# Minibinder design against a Phyllobacteriaceae cupin domain-containing protein

Target sequence: MRRLSAPRGDAIPNNDRYPALVYPGVLGGANAPADIHALYARNGWGGGWTWEVFPFHHFHPDAFEALAVASGSARLMLGGPQGEEIDVQAGDVIVLPPGYGHRLIEKRDGFAVCGAYPAGQEDYTTLRDSDGYDDDVLAEMRRVPPPERDPIHGLPYAETA

Starting binder: QEFEPIFPESPEESEEIYKIAEEIAEKLVKEGKLSPNVRINGMAALTDEKGEEYLVIDFQILKSKKNPKRIKIRGIFPLKRQ

Predicted starting complex, target first:
Amino acid sequence: MRRLSAPRGDAIPNNDRYPALVYPGVLGGANAPADIHALYARNGWGGGWTWEVFPFHHFHPDAFEALAVASGSARLMLGGPQGEEIDVQAGDVIVLPPGYGHRLIEKRDGFAVCGAYPAGQEDYTTLRDSDGYDDDVLAEMRRVPPPERDPIHGLPYAETA
Amino acid sequence: QEFEPIFPESPEESEEIYKIAEEIAEKLVKEGKLSPNVRINGMAALTDEKGEEYLVIDFQILKSKKNPKRIKIRGIFPLKRQ
């Protein structure tokens, strides 16, 4: 598992309290969307969807987000323009704290992603780089509680992040 | 009734589909059916059992001092590609 951070940008705030988490190969071949969503639900993560990552830079000021790669591979930009490009493939999982920028750069081989959110955060907001943020957005981000458990191992999130 | 997701093959196709969603939002704003403060919160492309393609869009009206509560609206639209 890797912990990523990125500086607060002009348009993408990222998160100065919580890192982004990258779990390489953690699904161990159990990548079918039904199995991923069942795993999420066992660990208290819901509001699930299966599709892809937007090609524009965006963030959710009011929710943590889990993104599990069900099939294919992609290159993502995480953390705004001064962030980091990462390569992901089926079996990988990413967890993003509130405000953490993300967008699709490149994909292949039928890239598909399963997303989910902690209980109480399923009604999330999407903002993009063109929306920017202000002090009200930053205050909202600070009020978002961390989940009790990580979405994958079900371990206390405060001990994982 | 039963829908299957359509996954764009490339970032360029993803951008094309997103542009279609933005055009739908712009049209609805011009028609007075959505607030100009609308954003796309989420979306997915789907096909039905007859092979017809659709775009499901989760719109949101951002909260503001005048509208302190976020409003969410889901729409389903035919997906027309160029």
């Amino acid at each position: 598992m890797r912990r990523l951070s990125a500086p607060r940008g002009d348009a993408i705030p990222n998160n100065d309290r919580y890192p982004a988490l990258v779990y390489p190969g953690v699904l161990g071949g159990a990548n079918a969307p039904a199995d991923i969503h069942a795993l999420y639900a066992r660990n208290g993560w819901g509001g699930g969807w299966t599709w892809e990552v937007f090609p524009f830079h965006h963030f959710h000021p009011d929710a943590f987000e889990a993104l599990a790669v069900a099939s294919g591979s992609a290159r993502l930009m995480l953390g705004g323009p001064q962030g980091e490009e990462i390569d992901v493939q089926a079996g990988d999982v990413i967890v993003l704290p509130p405000g953490y920028g993300h967008r699709l750069i490149e994909k292949r081989d039928g890239f598909a992603v399963c997303g989910a959110y902690p209980a109480g955060q399923e009604d999330y907001t999407t903002l993009r780089d063109s929306d920017g943020y202000d002090d009200d957005v930053l205050a909202e981000m600070r009020r978002v509680p961390p989940p009790e458990r990580d979405p994958i191992h079900g371990l206390p999130y405060a001990e994982t992040a | 009734q039963e829908f299957e997701p359509i996954f764009p093959e490339s970032p360029e196709e993803s951008e094309e589909i997103y542009k279609i969603a933005e055009e739908i939002a712009e049209k609805l704003v011009k028609e007075g059916k959505l607030s100009p403060n609308v954003r796309i919160n989420g979306m997915a492309a789907l096909t039905d059992e007859k092979g017809e393609e659709y775009l499901v869009i989760d719109f949101q009206i951002l909260k503001s001092k005048k509208n302190p509560k976020r409003i969410k609206i889901r729409g389903i639209f035919p997906l027309k590609r160029q």

Binding was never measured; all structures and outcomes here are computational predictions.

## 1. F7M and N41M

According to the structural model, F7M with N41M left binding about unchanged, so the starting design remained the current lead. Loop residue M7 still covered target W51 and A112 but lost T50. On the first strand, M41 gave up hydrogen bonds to target Y124 and T126. New contacts from binder Y18 to target E52, F54 and P55 may have compensated.

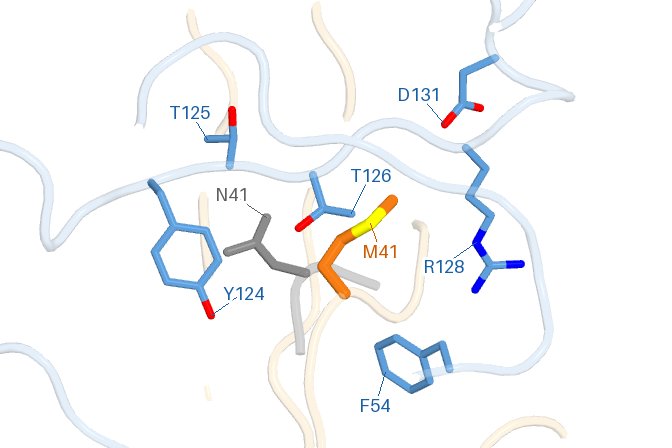
N41M near target Y124, T125 and T126, with the old side chain gray, the new one orange and target residues blue. These views use one predicted model apiece and draw its polar contacts as dashes; the text counts only contacts that most of the models share.

## 2. F7W, E22L and A44V

These mutations seemed to diminish predicted affinity sharply, and no reliable pose emerged. Binder F7 and A44 had both rested against target W51, where a larger ring or a branched side chain may have fitted poorly. E22L also removed the first helix's charge partner for target R128.

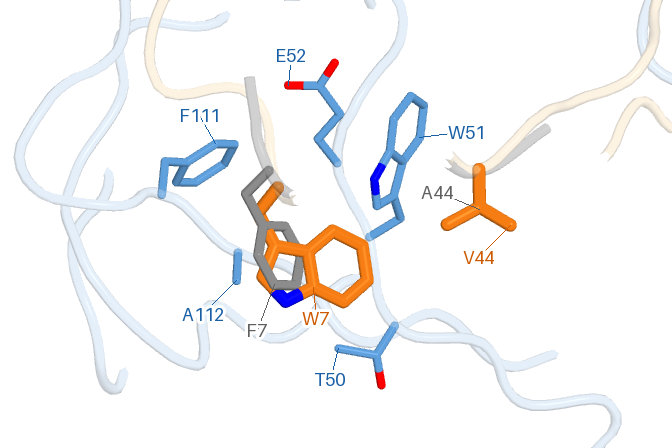
F7W and A44V overlaid on the earlier pose, near target T50, W51 and A112.

## 3. I40V and A44G

This pair rendered the binder less potent in the prediction. Both mutations trimmed the first strand: V40 lost a marginal contact with target T126, and G44 only grazed W51. Binder I6 and M43 also lost contacts with that tryptophan, suggesting looser packing around its ring.

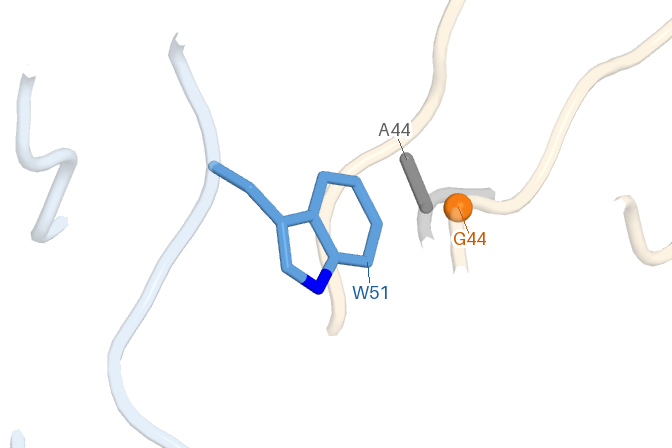
A44G beside target W51.

## 4. S14A, G42I and A45V

According to the model, these mutations greatly decreased binding, leaving the pose uncertain. S14A removed the helical hydroxyl that had hydrogen-bonded to target E52 and K107. The two strand mutations added branched bulk near target F54 and W51. Either lost bonds or crowding could have been responsible.

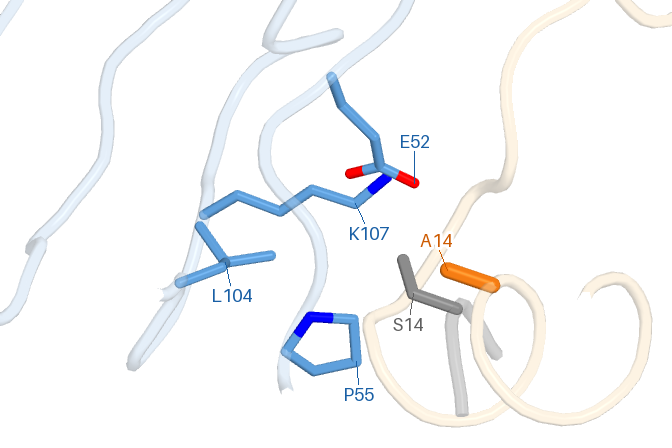
S14A among target E52, P55, L104 and K107.

## 5. P5A, E15R and I17T

This variant seemed to leave predicted affinity intact, and the current lead stayed. Binder positions 5 and 17 only brushed target W51 before and after. On the first helix, R15 packed against target P55 as glutamate had, despite bringing a like charge near target R103.

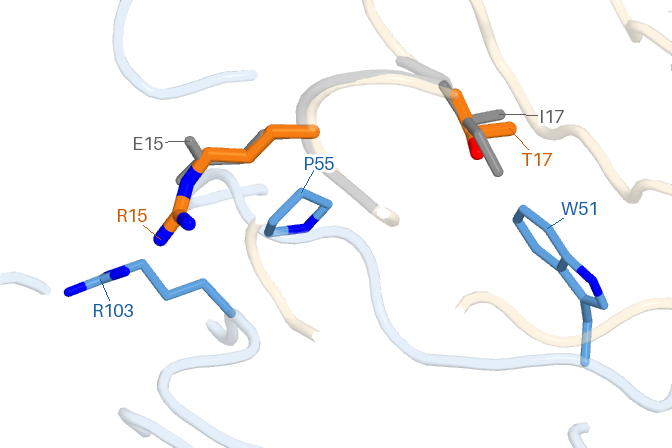
E15R and I17T with target W51, P55 and R103.

## 6. P5Q, F7N and I17N

These mutations rendered the binder far less potent in the model, with no dependable placement. Binder P5 and I17 had been peripheral, whereas F7 had covered target T50, W51 and A112. Replacing its ring with a small polar amide was a plausible, unisolated cause.

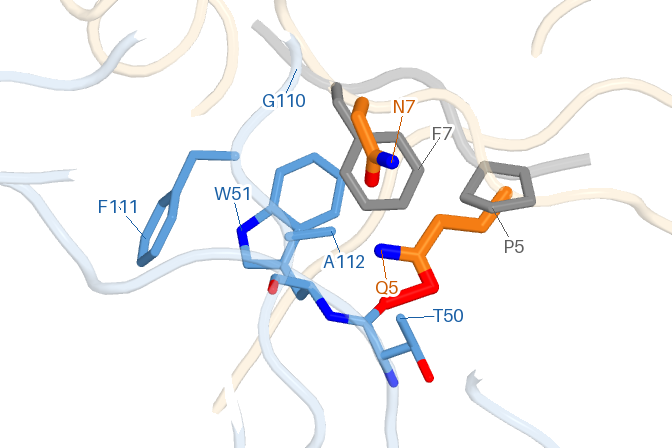
F7N and P5Q near target T50, W51 and A112.

## 7. P5Q and A44K

According to the model, P5Q with A44K increased binding, and this variant became the current lead. Loop residue Q5 gained a hydrogen bond to the backbone of target T50, which proline could not donate. K44 stayed against target W51, probably through the hydrocarbon part of its flexible side chain. P5Q's presence here suggested that F7N or I17N had spoiled the previous variant.

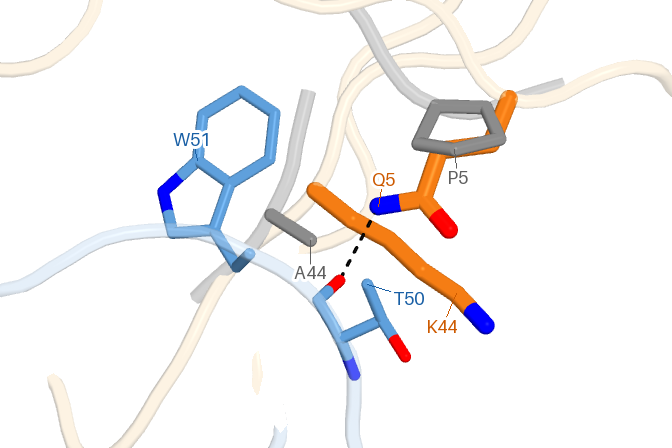
P5Q and A44K beside target T50 and W51.

## 8. R39D, M43V and I61S

This combination seemed to diminish predicted affinity severely, and the binder could not be placed reliably. R39D turned a salt-bridge partner of target D131 into a like charge. M43V shortened a strand residue that had reached target W51 and F54. Binder I61 had made no stable target contact, so serine there may instead have disturbed the fold.

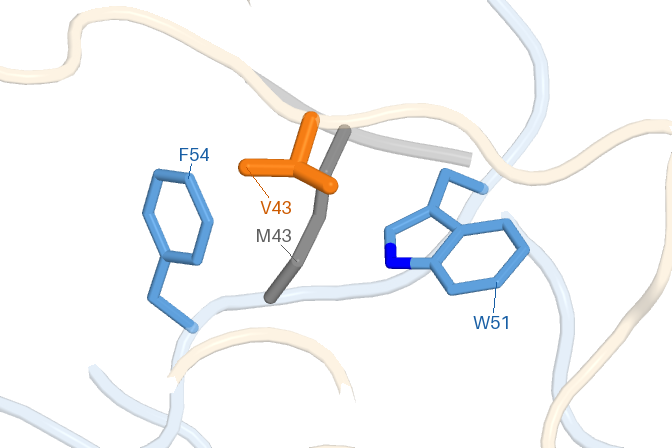
M43V near target W51 and F54.

## 9. P11V, G42K and K72F

These mutations rendered the binder more potent in the prediction, and the variant became the current lead. On the first helix, V11 packed against target L104 and I105, where proline had touched K107. Strand residue K42 reached target W49. F72 stayed against target D123 without lysine's salt bridge, and binder R70 lost its own bridge to D123. Added nonpolar packing may have outweighed those losses.

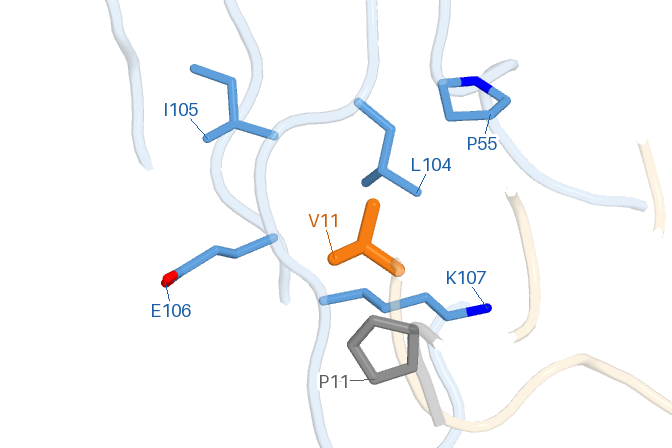
P11V beside target L104, I105, E106 and K107.

## 10. S14P, Y18H and L62K

According to the model, this variant bound much more weakly and had no trustworthy pose. S14P removed the hydroxyl bonded to target E52 and may have distorted the first helix. Y18H shrank a ring that had contacted target F56 and R128, while L62K put a charge against hydrophobic target L127.

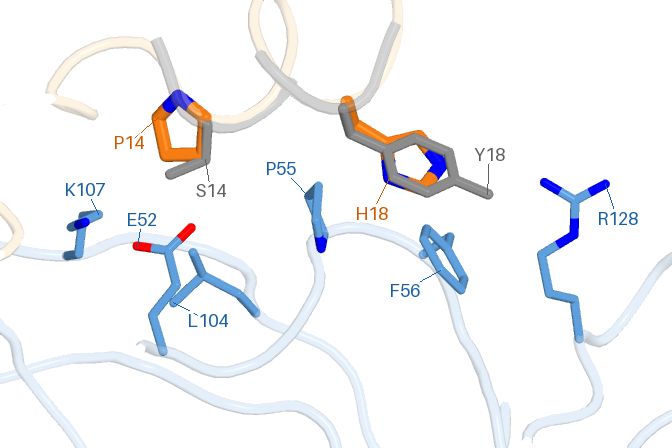
S14P and Y18H overlaid on the earlier pose, near target E52, P55, F56 and R128.

## 11. F7Y, D58H and R74K

These mutations seemed to enhance predicted affinity, making this variant the current lead. Y7 kept an aromatic ring on target W51 and A112 but lost T50. Strand positions 58 and 74 had no persistent target contact before or after. Binder S14 regained a hydrogen bond to target K107, and binder Y18 gained target F54 while losing its bond to R128. The contacts did not clearly explain the gain.

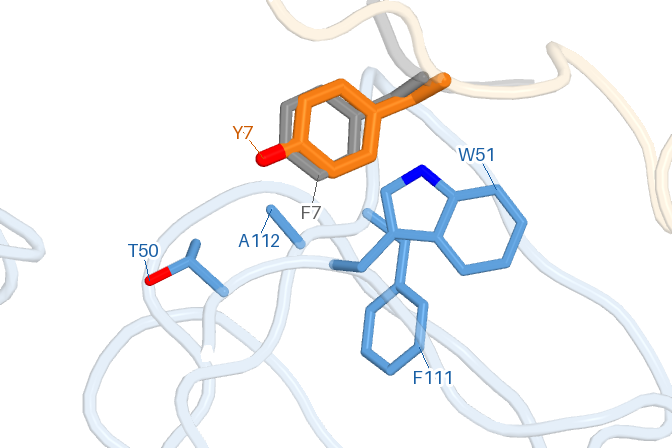
F7Y with target T50, W51, F111 and A112.

## 12. I40H, K44Y and R70Y

This variant was computed to be far less potent, with an unresolved binding pose. Loop residue R70 had formed a salt bridge with target D62 and hydrogen bonds to D123 and T125, a network tyrosine was unlikely to reproduce. Rigid rings at binder positions 40 and 44 may also have crowded target F54 and W51.

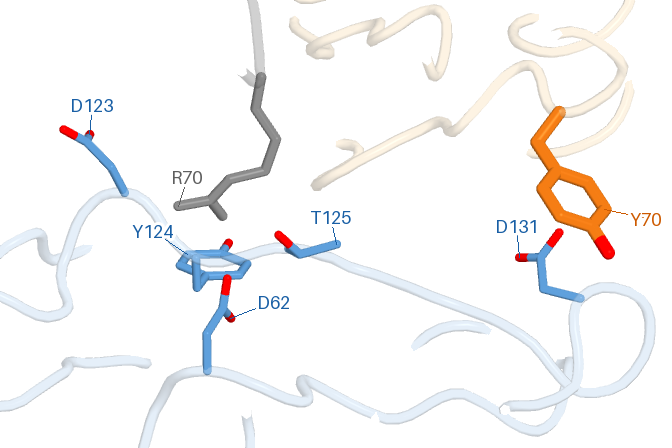
R70Y overlaid on the earlier pose, near target D62, D123 and T125.

## 13. E9V, R39Q and L62E

According to the model, these mutations decreased binding. Q39 kept a hydrogen bond to target D131 but not the salt bridge, and loop residue E62 left target L127. Position 9 remained at the fringe of target K107. Weaker charge pairing and lost hydrophobic contact were the likely costs.

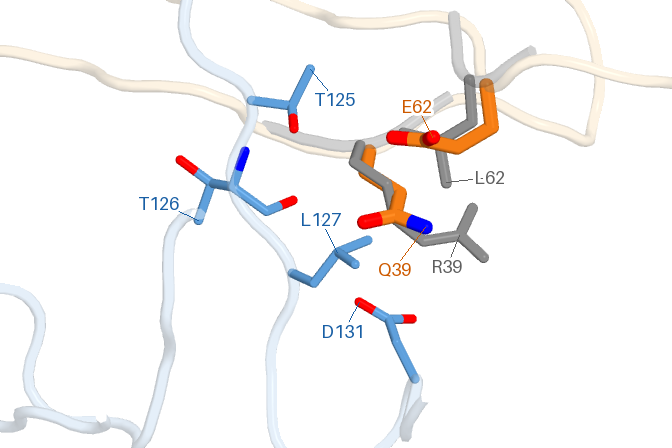
R39Q and L62E near target T126, L127 and D131.

## 14. Y18I, N41D and K63F

This set seemed to diminish predicted affinity greatly. I18 still contacted target F54 and F56, and added P55. D41 kept its bonds to target T126 but, lacking an amide donor, lost the one to Y124's backbone. F63 gave up a salt bridge with target E140. Since methionine had been tolerated at position 41, the added negative charge near an acidic target surface may have mattered more than the lost bond.

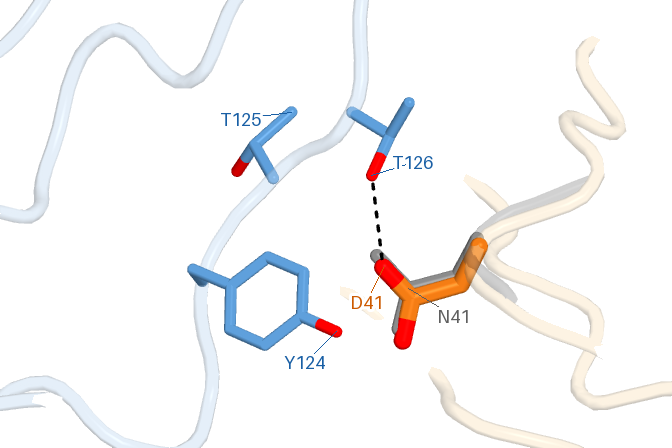
N41D beside target Y124, T125 and T126.

## 15. V11T, E15P and F72I

These mutations rendered the binder much less potent in the prediction and changed its pose. T11 lost target L104, I105 and E106, P15 lost target P55, and I72 lay against target T125 instead of D123. A proline within the first helix may have disrupted that face, though it was not tested alone.

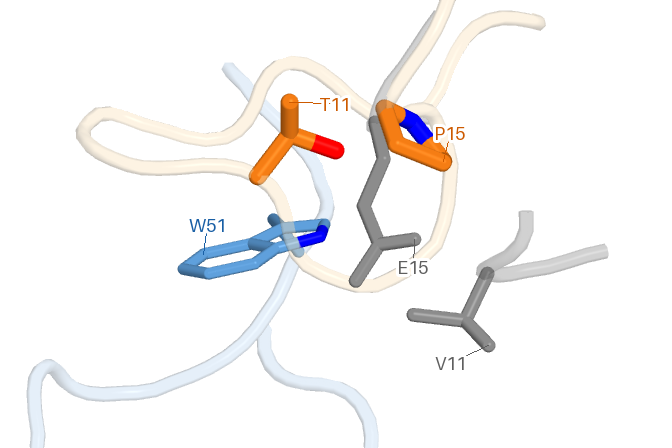
V11T and E15P near target W51, with the old binder overlaid on the new pose.

## What the predictions favored

Variant 11 was the best overall, with a confidently modelled interface and far better predicted binding than the start. It carried P5Q, F7Y, P11V, G42K, A44K, D58H, K72F and R74K, none tested singly.

Final binder: QEFEQIYPESVEESEEIYKIAEEIAEKLVKEGKLSPNVRINKMKALTDEKGEEYLVIHFQILKSKKNPKRIFIKGIFPLKRQ

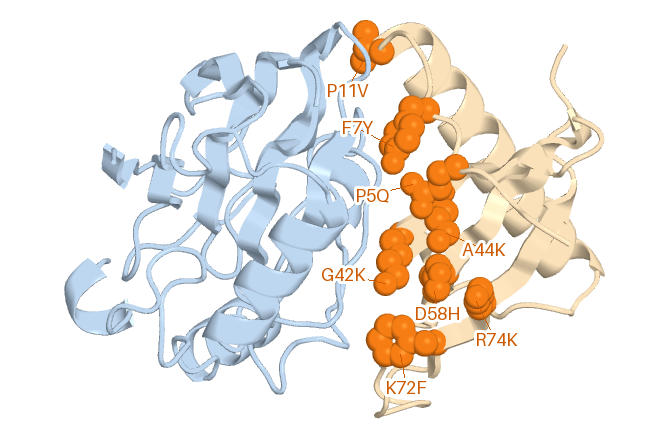
The final complex, with the target pale blue, the binder pale orange and side chains that differ from the start as orange spheres.

The predictions favored enclosing target W51, using tyrosine or phenylalanine at binder position 7 (methionine was tolerated), P8, M43 and K44, with Q5 donating a hydrogen bond to target T50. On the first helix, they favored nonpolar V11 against target L104 and I105, a small hydroxyl at position 14 for target E52 and K107, and aromatic Y18 against target F54 and F56.

The favored polar contacts paired binder R39, K63 and R70 with target D131, E140 and D62, and binder E22 with target R128. Neutral N41 and Q60 bonded to target T126, while hydrophobic L62 covered target L127. Positions 5, 17 and 72 accepted some changes of chemistry.

Because mutations came in groups, the cautions remained inferences. The predictions argued against tryptophan or asparagine at binder position 7, proline at 14 or 15, glycine, valine or tyrosine at 44, acids at 39 or 41, charge at 62, and removing the positive charges that faced the target's acidic residues.